The target is a putative transcriptional regulator from bacteria, possibly a single domain of it.

Target sequence: MADKNSPPPAPSEAEAEILQIVWECQPVSVRTVHEQIRQIRDVGYTTVLKQLQRMLDKGLVDRIHGKGKSFDYIATQPASETRTTLLNRLVRTVFGNSTNDLVMHALGRDDVSPSEIEQLKAFIAELEAEKGDSEDVD

Starting minibinder sequence: SERRRRLRAREAELERLLREVRREMRSARREIRRYRRLIRETEAAGGGSGEGRAKIRAYRRQLGSDQVFLFLFTAAEPAVKEALRRVRAALAQ

Folding the sequences together gives this model.
């Protein structure tokens, strides 16, 4: 069985917290992950090491050589893929499997600021520029 | 009963979903602060170089993504809370 091309299992709550640190600090040592996660919850070094080893086995992270003989960890997928998976679960579970319903709900809020609208417009413009570089554009 | 079992399963799913939405909102806020800082530092260190401009473009792309997800999750959180409230009310009957 070739699992290299399969997406990894969804992270647990504890694993998602570690993944956030990995995305912010990668390539990152166990020591650094432990130092950062202690700011969020009380946990020992060995517990963090075991969690990272399980995440390696699950394919959530990869291990590379760090400085000297140590190892550093990197995430196998970007943070945006995790957020997209969560967004899809929101749409299915709460918004009747309609992405349009979520978007219209968000845009229909009374407290949407002009700054939020401008940020959305800027992001859409960036996406349009990226698609303009594609030969698949009609 | 089967109905009650389905409601408890939905309650658990919504509780997990709410925790994950809140975690991602906190994450997005931290990343927004981080990328704003990285952009300022890159500009101060000579953002007019080719390497500096490429870094700033990459940071702005990530910043924009974080802002969109924060916007969507901020809107979704009360909807998840309301769905959870409704399931809990149904279980109390």
């Amino acid at each position: 069985m070739a699992d290299k091309n399969s997406p990894p299992p969804a992270p647990s709550e504890a694993e998602a917290e570690i993944l956030q640190i990995v995305w912010e600090c990668q390539p990152v040592s166990v020591r650094t992950v432990h130092e950062q996660i202690r700011q969020i919850r009380d946990v020992g070094y060995t517990t963090v090491l075991k969690q990272l080893q399980r995440m390696l086995d699950k394919g959530l992270v990869d291990r590379i050589h760090g400085k000297g003989k140590s190892f550093d960890y990197i995430a196998t997928q970007p943070a945006s893929e995790t957020r997209t998976t969560l967004l899809n679960r929101l749409v299915r579970t709460v918004f009747g499997n309609s992405t349009n319903d979520l978007v219209m709900h968000a845009l229909g809020r009374d407290d949407v600021s002009p700054s939020e609208i401008e940020q959305l417009k800027a992001f859409i413009a960036e996406l349009e520029a990226e698609k303009g570089d594609s030969e698949d554009v009609d | 009963s089967e109905r009650r079992r389905r409601l408890r399963a939905r309650e658990a799913e919504l509780e997990r979903l709410l925790r994950e939405v809140r975690r991602e909102m906190r994450s997005a806020r931290r990343e927004i602060r981080r990328y704003r800082r990285l952009i300022r530092e890159t500009e101060a260190a000579g953002g007019g170089s080719g390497e500096g401009r490429a870094k700033i473009r990459a940071y702005r792309r990530q910043l924009g993504s974080d802002q969109v997800f924060l916007f969507l999750f901020t809107a979704a959180e009360p909807a998840v809370k309301e769905a959870l409230r409704r399931v809990r009310a149904a279980l109390a009957q």

All structures and binding effects described here are computed predictions, not measurements.

Do L17→W and V80→I together loosen the binder's hold on the target?

Prediction: Yes, the hold is greatly reduced. In the binder's first helix, L17 packs against target R89, L90 and T93, whereas tryptophan meets L86 and R89. In the second helix, I80 makes fuller contact with target V94. The bulky indole may fit poorly, but the two effects cannot be separated. The starting design remains the running best.

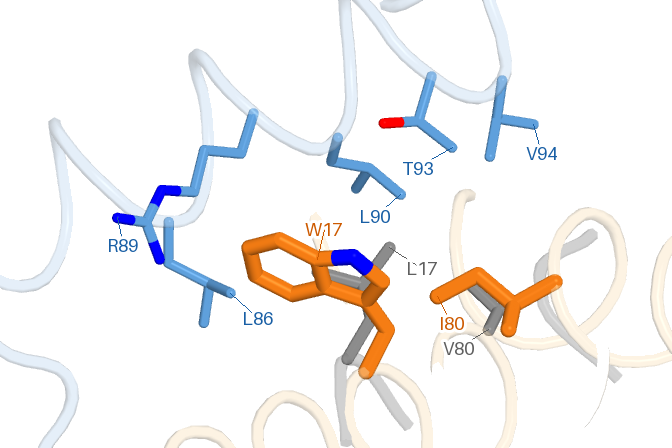
L17→W and V80→I beside target L86, R89, L90, T93 and V94, with old side chains gray, new ones orange and target residues blue. In every panel, a dashed line is a polar contact in that particular model; only those that persist from model to model count as bonds in the text.

Does the mutant with R10→P and E31→F, both in the first helix, bind more tightly or more loosely than the running best?

Prediction: Neither; it binds about as well. Proline loses the arginine's hydrogen bond to the backbone of target T93. Phenylalanine trades a hydrogen bond to target Q20 for packing against E17, Q20, I21 and I40. Loss and gain may cancel, and neither substitution is kept.

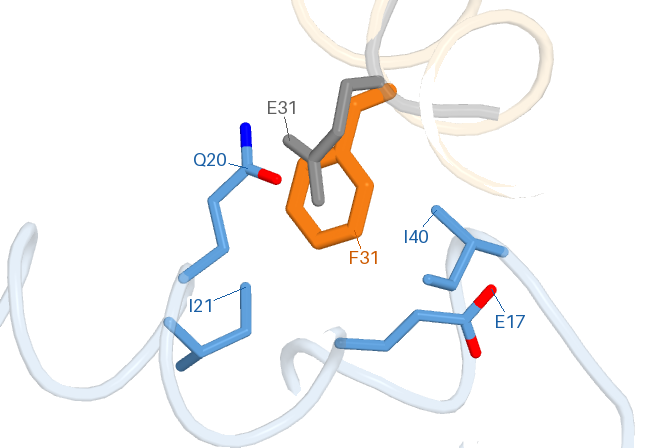
E31→F among target E17, Q20, I21 and I40, with the old binder overlaid on the new pose.

Is binding diminished in the R30→K mutant?

Prediction: No, it is essentially undiminished. This first-helix arginine only grazes target Q20, and lysine only grazes target E24. The charge is preserved and little contact is at stake. R30 stays.

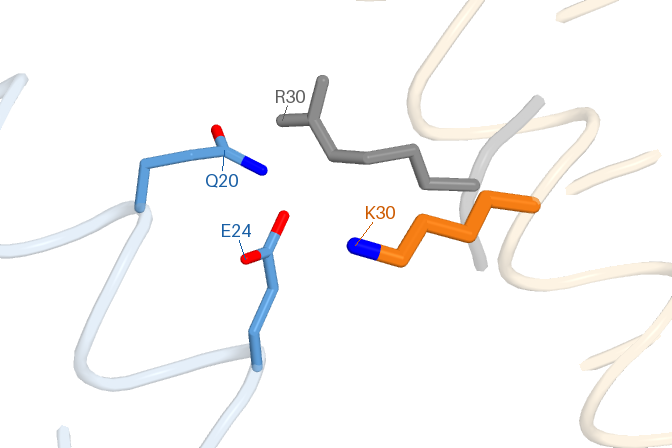
R30→K near target Q20 and E24.

How would E31→Q change the binder's engagement with the target?

Prediction: It leaves engagement about the same. Glutamine removes a negative charge near target E24 and packs against that residue, but gives up the hydrogen bond to target Q20. Relief of repulsion may offset the missing bond. E31 stays.

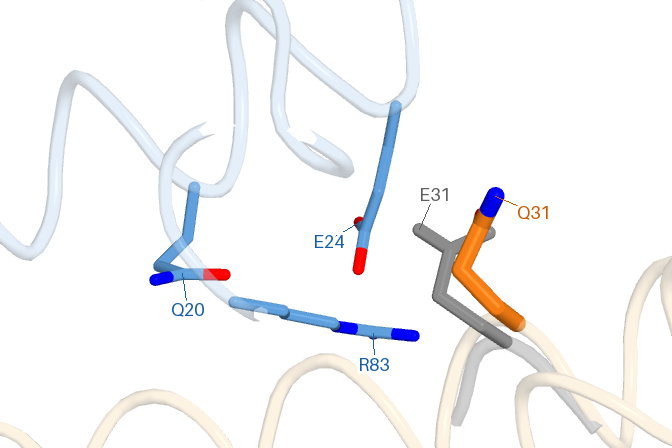
E31→Q near target Q20, E24 and R83.

Are E13→D and F73→W worth making in the binder?

Prediction: Not for binding; no real change is expected. Binder E13, in the first helix, hydrogen-bonds to and packs against target T93, while the shorter aspartate makes no lasting contact. In the second helix, W73 covers the same target residues as phenylalanine: R83, L86, L87 and L90. Neither substitution is carried forward.

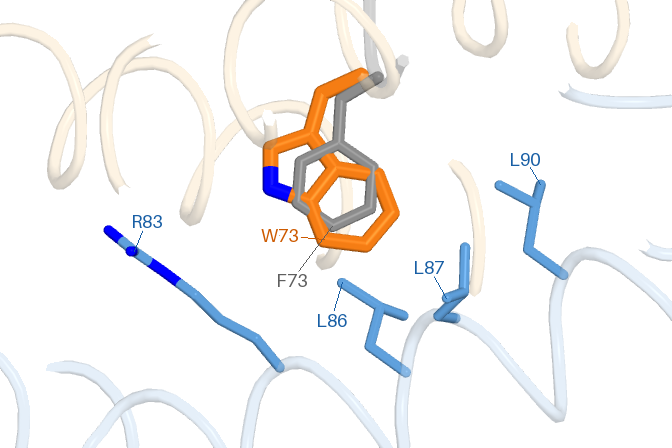
F73→W, from the double mutant, against target R83, L86, L87 and L90.

Does F73→W alone weaken or strengthen binding?

Prediction: Neither; binding holds steady. Tryptophan still lies on target L86, L87 and L90, though no longer on R83. This leucine patch appears to accept either aromatic ring, with no reward for the larger one. F73 stays.

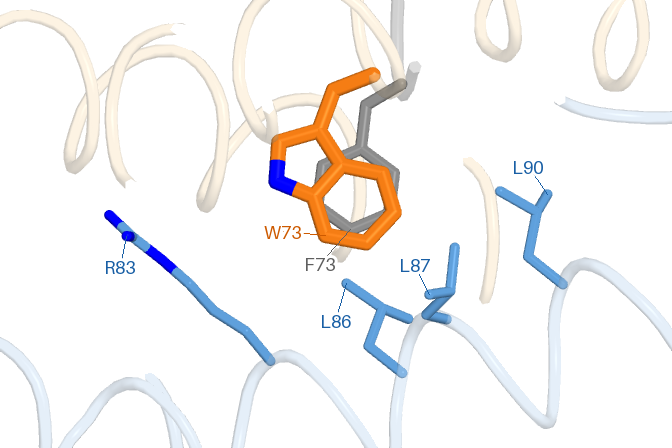
F73→W alone against target R83, L86, L87 and L90.

Do S27→G and A79→V reduce how well the binder holds the target?

Prediction: No, the hold becomes firmer. Glycine gives up the first-helix serine's hydrogen bonds to target Q20 and R83, although binder E24 now bonds to Q20. In the second helix, A79 contacts only target F95, while valine also reaches V94 and H105, and neighboring binder V80 settles onto V94. Fuller hydrophobic packing is a plausible cause, but neither substitution is tested alone. Both enter the running best.

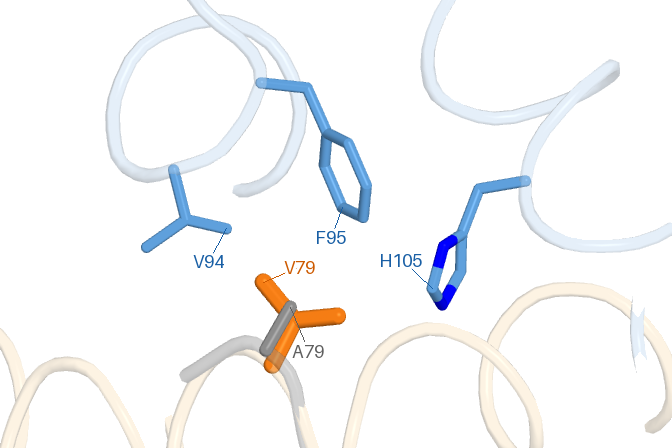
A79→V beside target V94, F95 and H105.

Compared with the new running best, does the mutant with L17→Q and F69→M bind more tightly or more loosely?

Prediction: More loosely. Glutamine hydrogen-bonds to and touches target T93 but loses the leucine's packing on R89 and L90. In the second helix, the ring of F69 lies on target S80, R83 and T84, whereas methionine meets R83 and L87. Reduced nonpolar cover at either site could be responsible. Both substitutions are dropped.

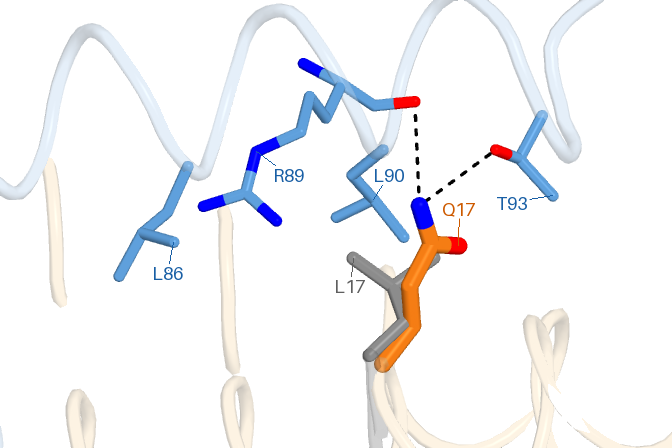
L17→Q beside target L86, R89, L90 and T93.

Does Q67→I diminish binding?

Prediction: No, binding is about the same. Both side chains pack against target Q119 from the second helix. Isoleucine finds no additional partner, so its greater hydrophobicity seems to go unused. Q67 stays.

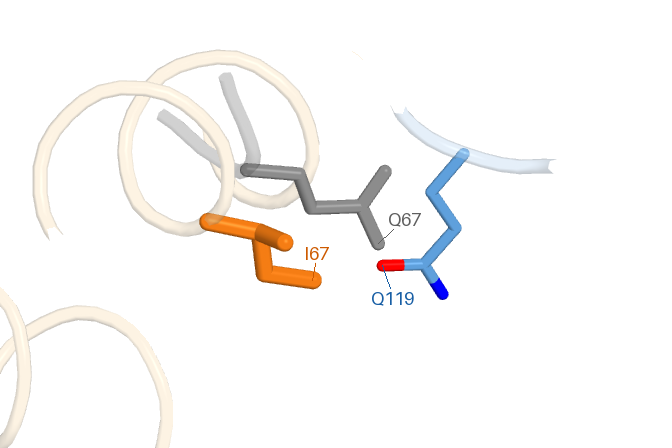
Q67→I next to target Q119.

What would E20→F do to the binder's engagement with the target?

Prediction: It weakens engagement. In the first helix, E20 packs on target L86 and forms a salt bridge with R89. Phenylalanine touches both but cannot pair with the arginine's charge, and binder E24 also loses its packing on target R83. The missing salt bridge is the likeliest explanation. E20 is retained.

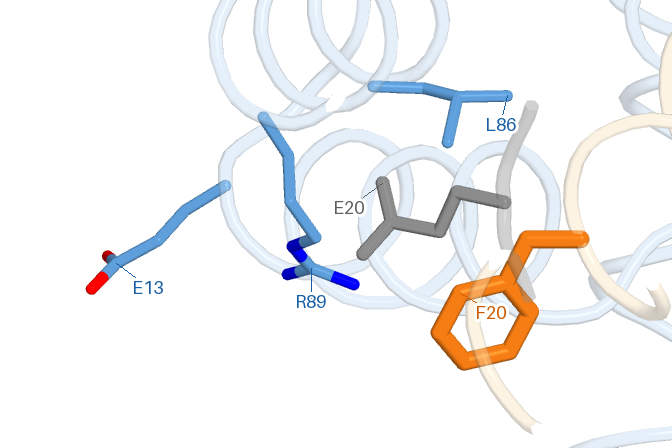
E20→F near target E13, L86 and R89.

Would G64→Q be worthwhile?

Prediction: Not for binding, which is expected to stay level. This second-helix glycine just brushes target F123, and glutamine just brushes A122 and E126. Binder R61 and S65 lose their packing on target E130 and F123, respectively, at no evident net cost. G64 stays.

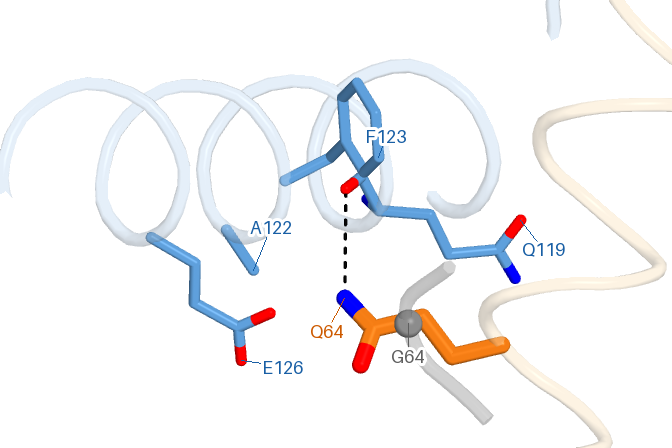
G64→Q near target Q119, A122, F123 and E126.

Is binding weakened or strengthened by L17→F?

Prediction: Neither; it is steady. Phenylalanine keeps the leucine's contacts with target R89, L90 and T93 and adds L86, which binder V21 stops touching. The earlier tryptophan and glutamine mutants both lost the contact between position 17 and L90, so it may matter, although each carried a second substitution. L17 stays.

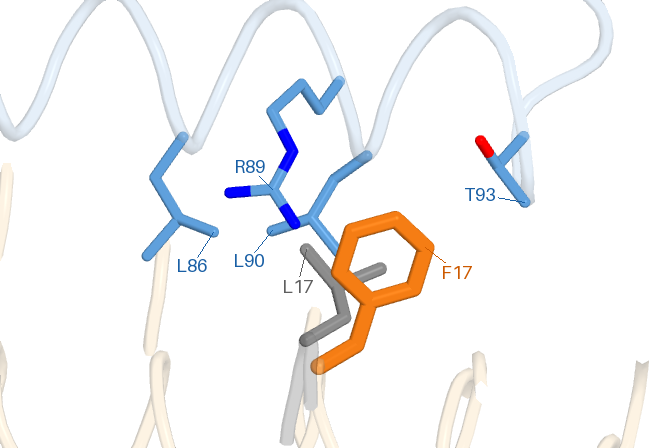
L17→F against target L86, R89, L90 and T93.

Do R23→M and F71→L loosen the binder's hold?

Prediction: No, the hold is largely unaffected. In the first helix, methionine replaces a salt bridge to target E13 with packing on E13 and E17, while still touching A16. In the second, F71 spans target A106, L107, V112, E116 and L120, and leucine keeps only V112 and L120. Either the smaller footprint suffices or methionine compensates. Neither is adopted.

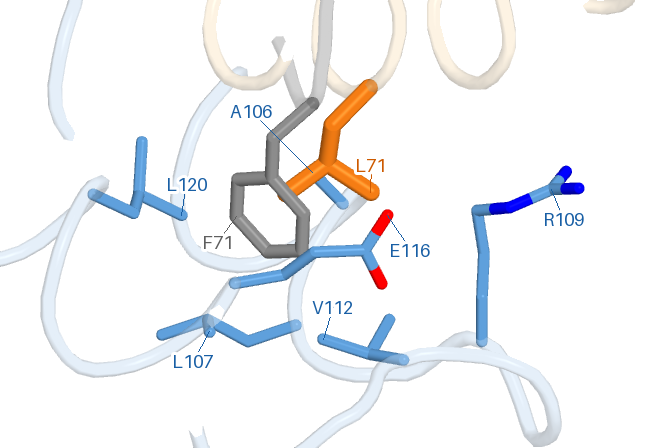
F71→L among target A106, L107, R109, V112, E116 and L120.

Does the mutant with F73→L and A75→L, both in the second helix, bind more tightly or more loosely than the running best?

Prediction: Far more loosely. L73 hardly reaches the target leucines 86, 87 and 90 that phenylalanine covers. A75 touches target A106 and makes a backbone hydrogen bond to H105; leucine packs on H105, A106 and R109 but lacks that bond. Binder E24 also loses its salt bridge to target R83. An underfilled patch at 73, crowding at 75, or both could explain the drop. Both substitutions are discarded.

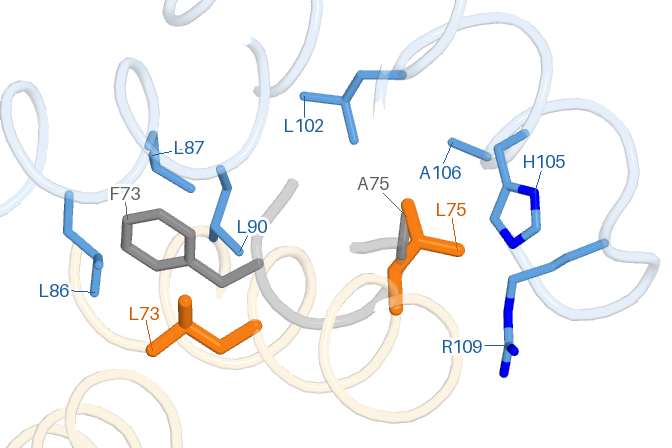
F73→L and A75→L among target L86, L87, L90, L102, H105, A106 and R109.

Is binding diminished in the S65→Q mutant?

Prediction: No, it is enhanced. Serine and glutamine both pack on target F123 from the second helix, and binder V68 loses contact with target L120, so the contacts do not explain the gain. Glutamine's greater tendency to form helices might contribute. S65→Q joins the running best.

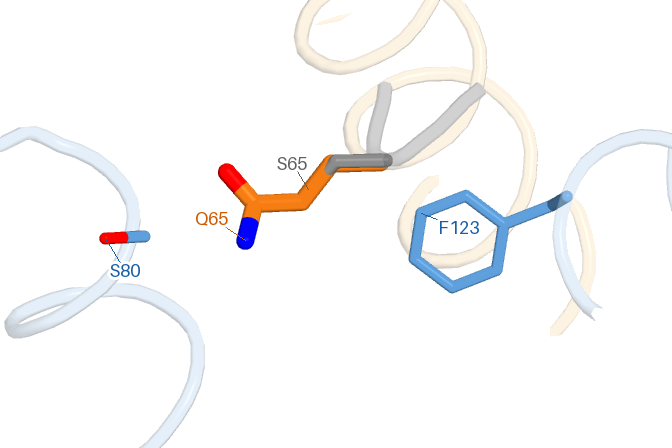
S65→Q near target S80 and F123.

How would V68→L alter engagement with the target?

Prediction: It leaves engagement much as it is. Both second-helix side chains rest against target F123, and leucine's extra carbon reaches no new partner. V68 stays.

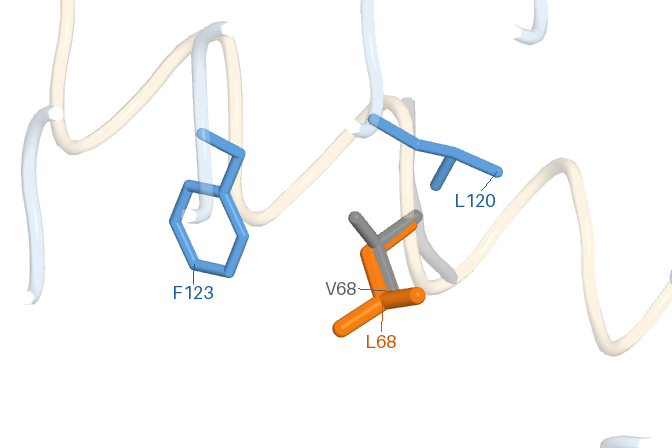
V68→L near target L120 and F123.

Is T74→S worth making?

Prediction: Not for binding; little change is expected. Threonine and serine alike make only glancing contact with target R109 from the second helix. Neighboring binder A75 gains packing on R109 without evident benefit. T74 stays.

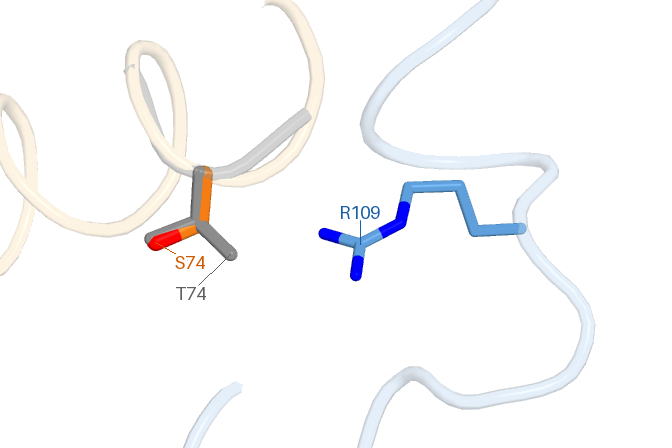
T74→S near target R109.

Does L72→N weaken or strengthen binding?

Prediction: Neither; it stays about level. Asparagine packs against target L87, as the second-helix leucine does. A polar amide might seem a poor partner for a leucine, but its similar size may be enough to preserve the contact. L72 stays.

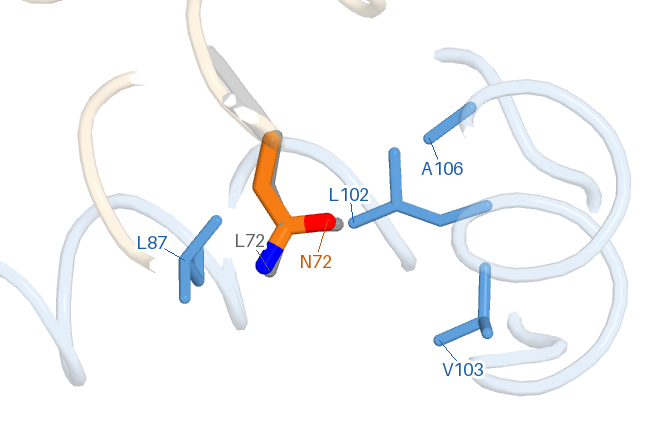
L72→N near target L87, L102, V103 and A106.

The best design overall carries S27→G, S65→Q and A79→V. It is predicted to bind better than the starting design, and its interface is modelled with confidence.

Final sequence: SERRRRLRAREAELERLLREVRREMRGARREIRRYRRLIRETEAAGGGSGEGRAKIRAYRRQLGQDQVFLFLFTAAEPVVKEALRRVRAALAQ

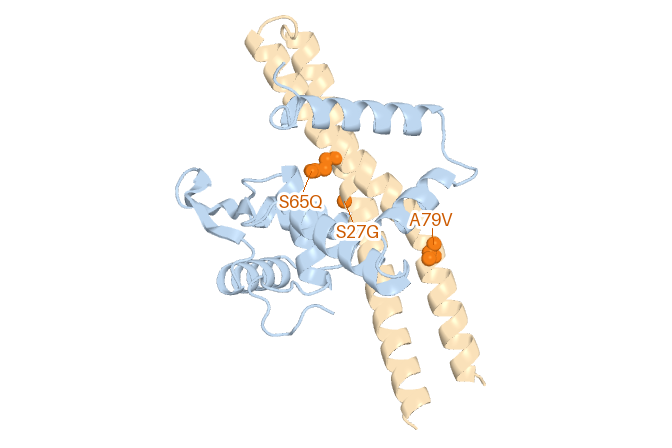
The whole final complex, with the target pale blue, the binder pale orange and side chains that differ from the start as orange spheres.

The predictions favor a binder that covers the target's hydrophobic surface from L86 to F95 and keeps charged partners beside it. Binder position 17 suits leucine or phenylalanine against target R89, L90 and T93, and position 73 suits an aromatic ring over L86, L87 and L90. Valine at binder 79 reaches target V94, F95 and H105 and is favored in combination with G27. The small binder A75 sits close to target H105 and A106, while F71 extends the interface to V112 and L120.

Among polar residues, the predictions favor glutamine at binder 65, against target F123, and glutamate at binder 20, paired with target R89. Binder E24 and D66 also pair with target R83, though neither is varied. The substitutions tried at binder 30, 31, 64, 67, 68, 72 and 74 make little predicted difference. The changes to avoid are E20→F and the pairs L17→Q with F69→M, L17→W with V80→I, and F73→L with A75→L, the last two carrying the largest predicted losses.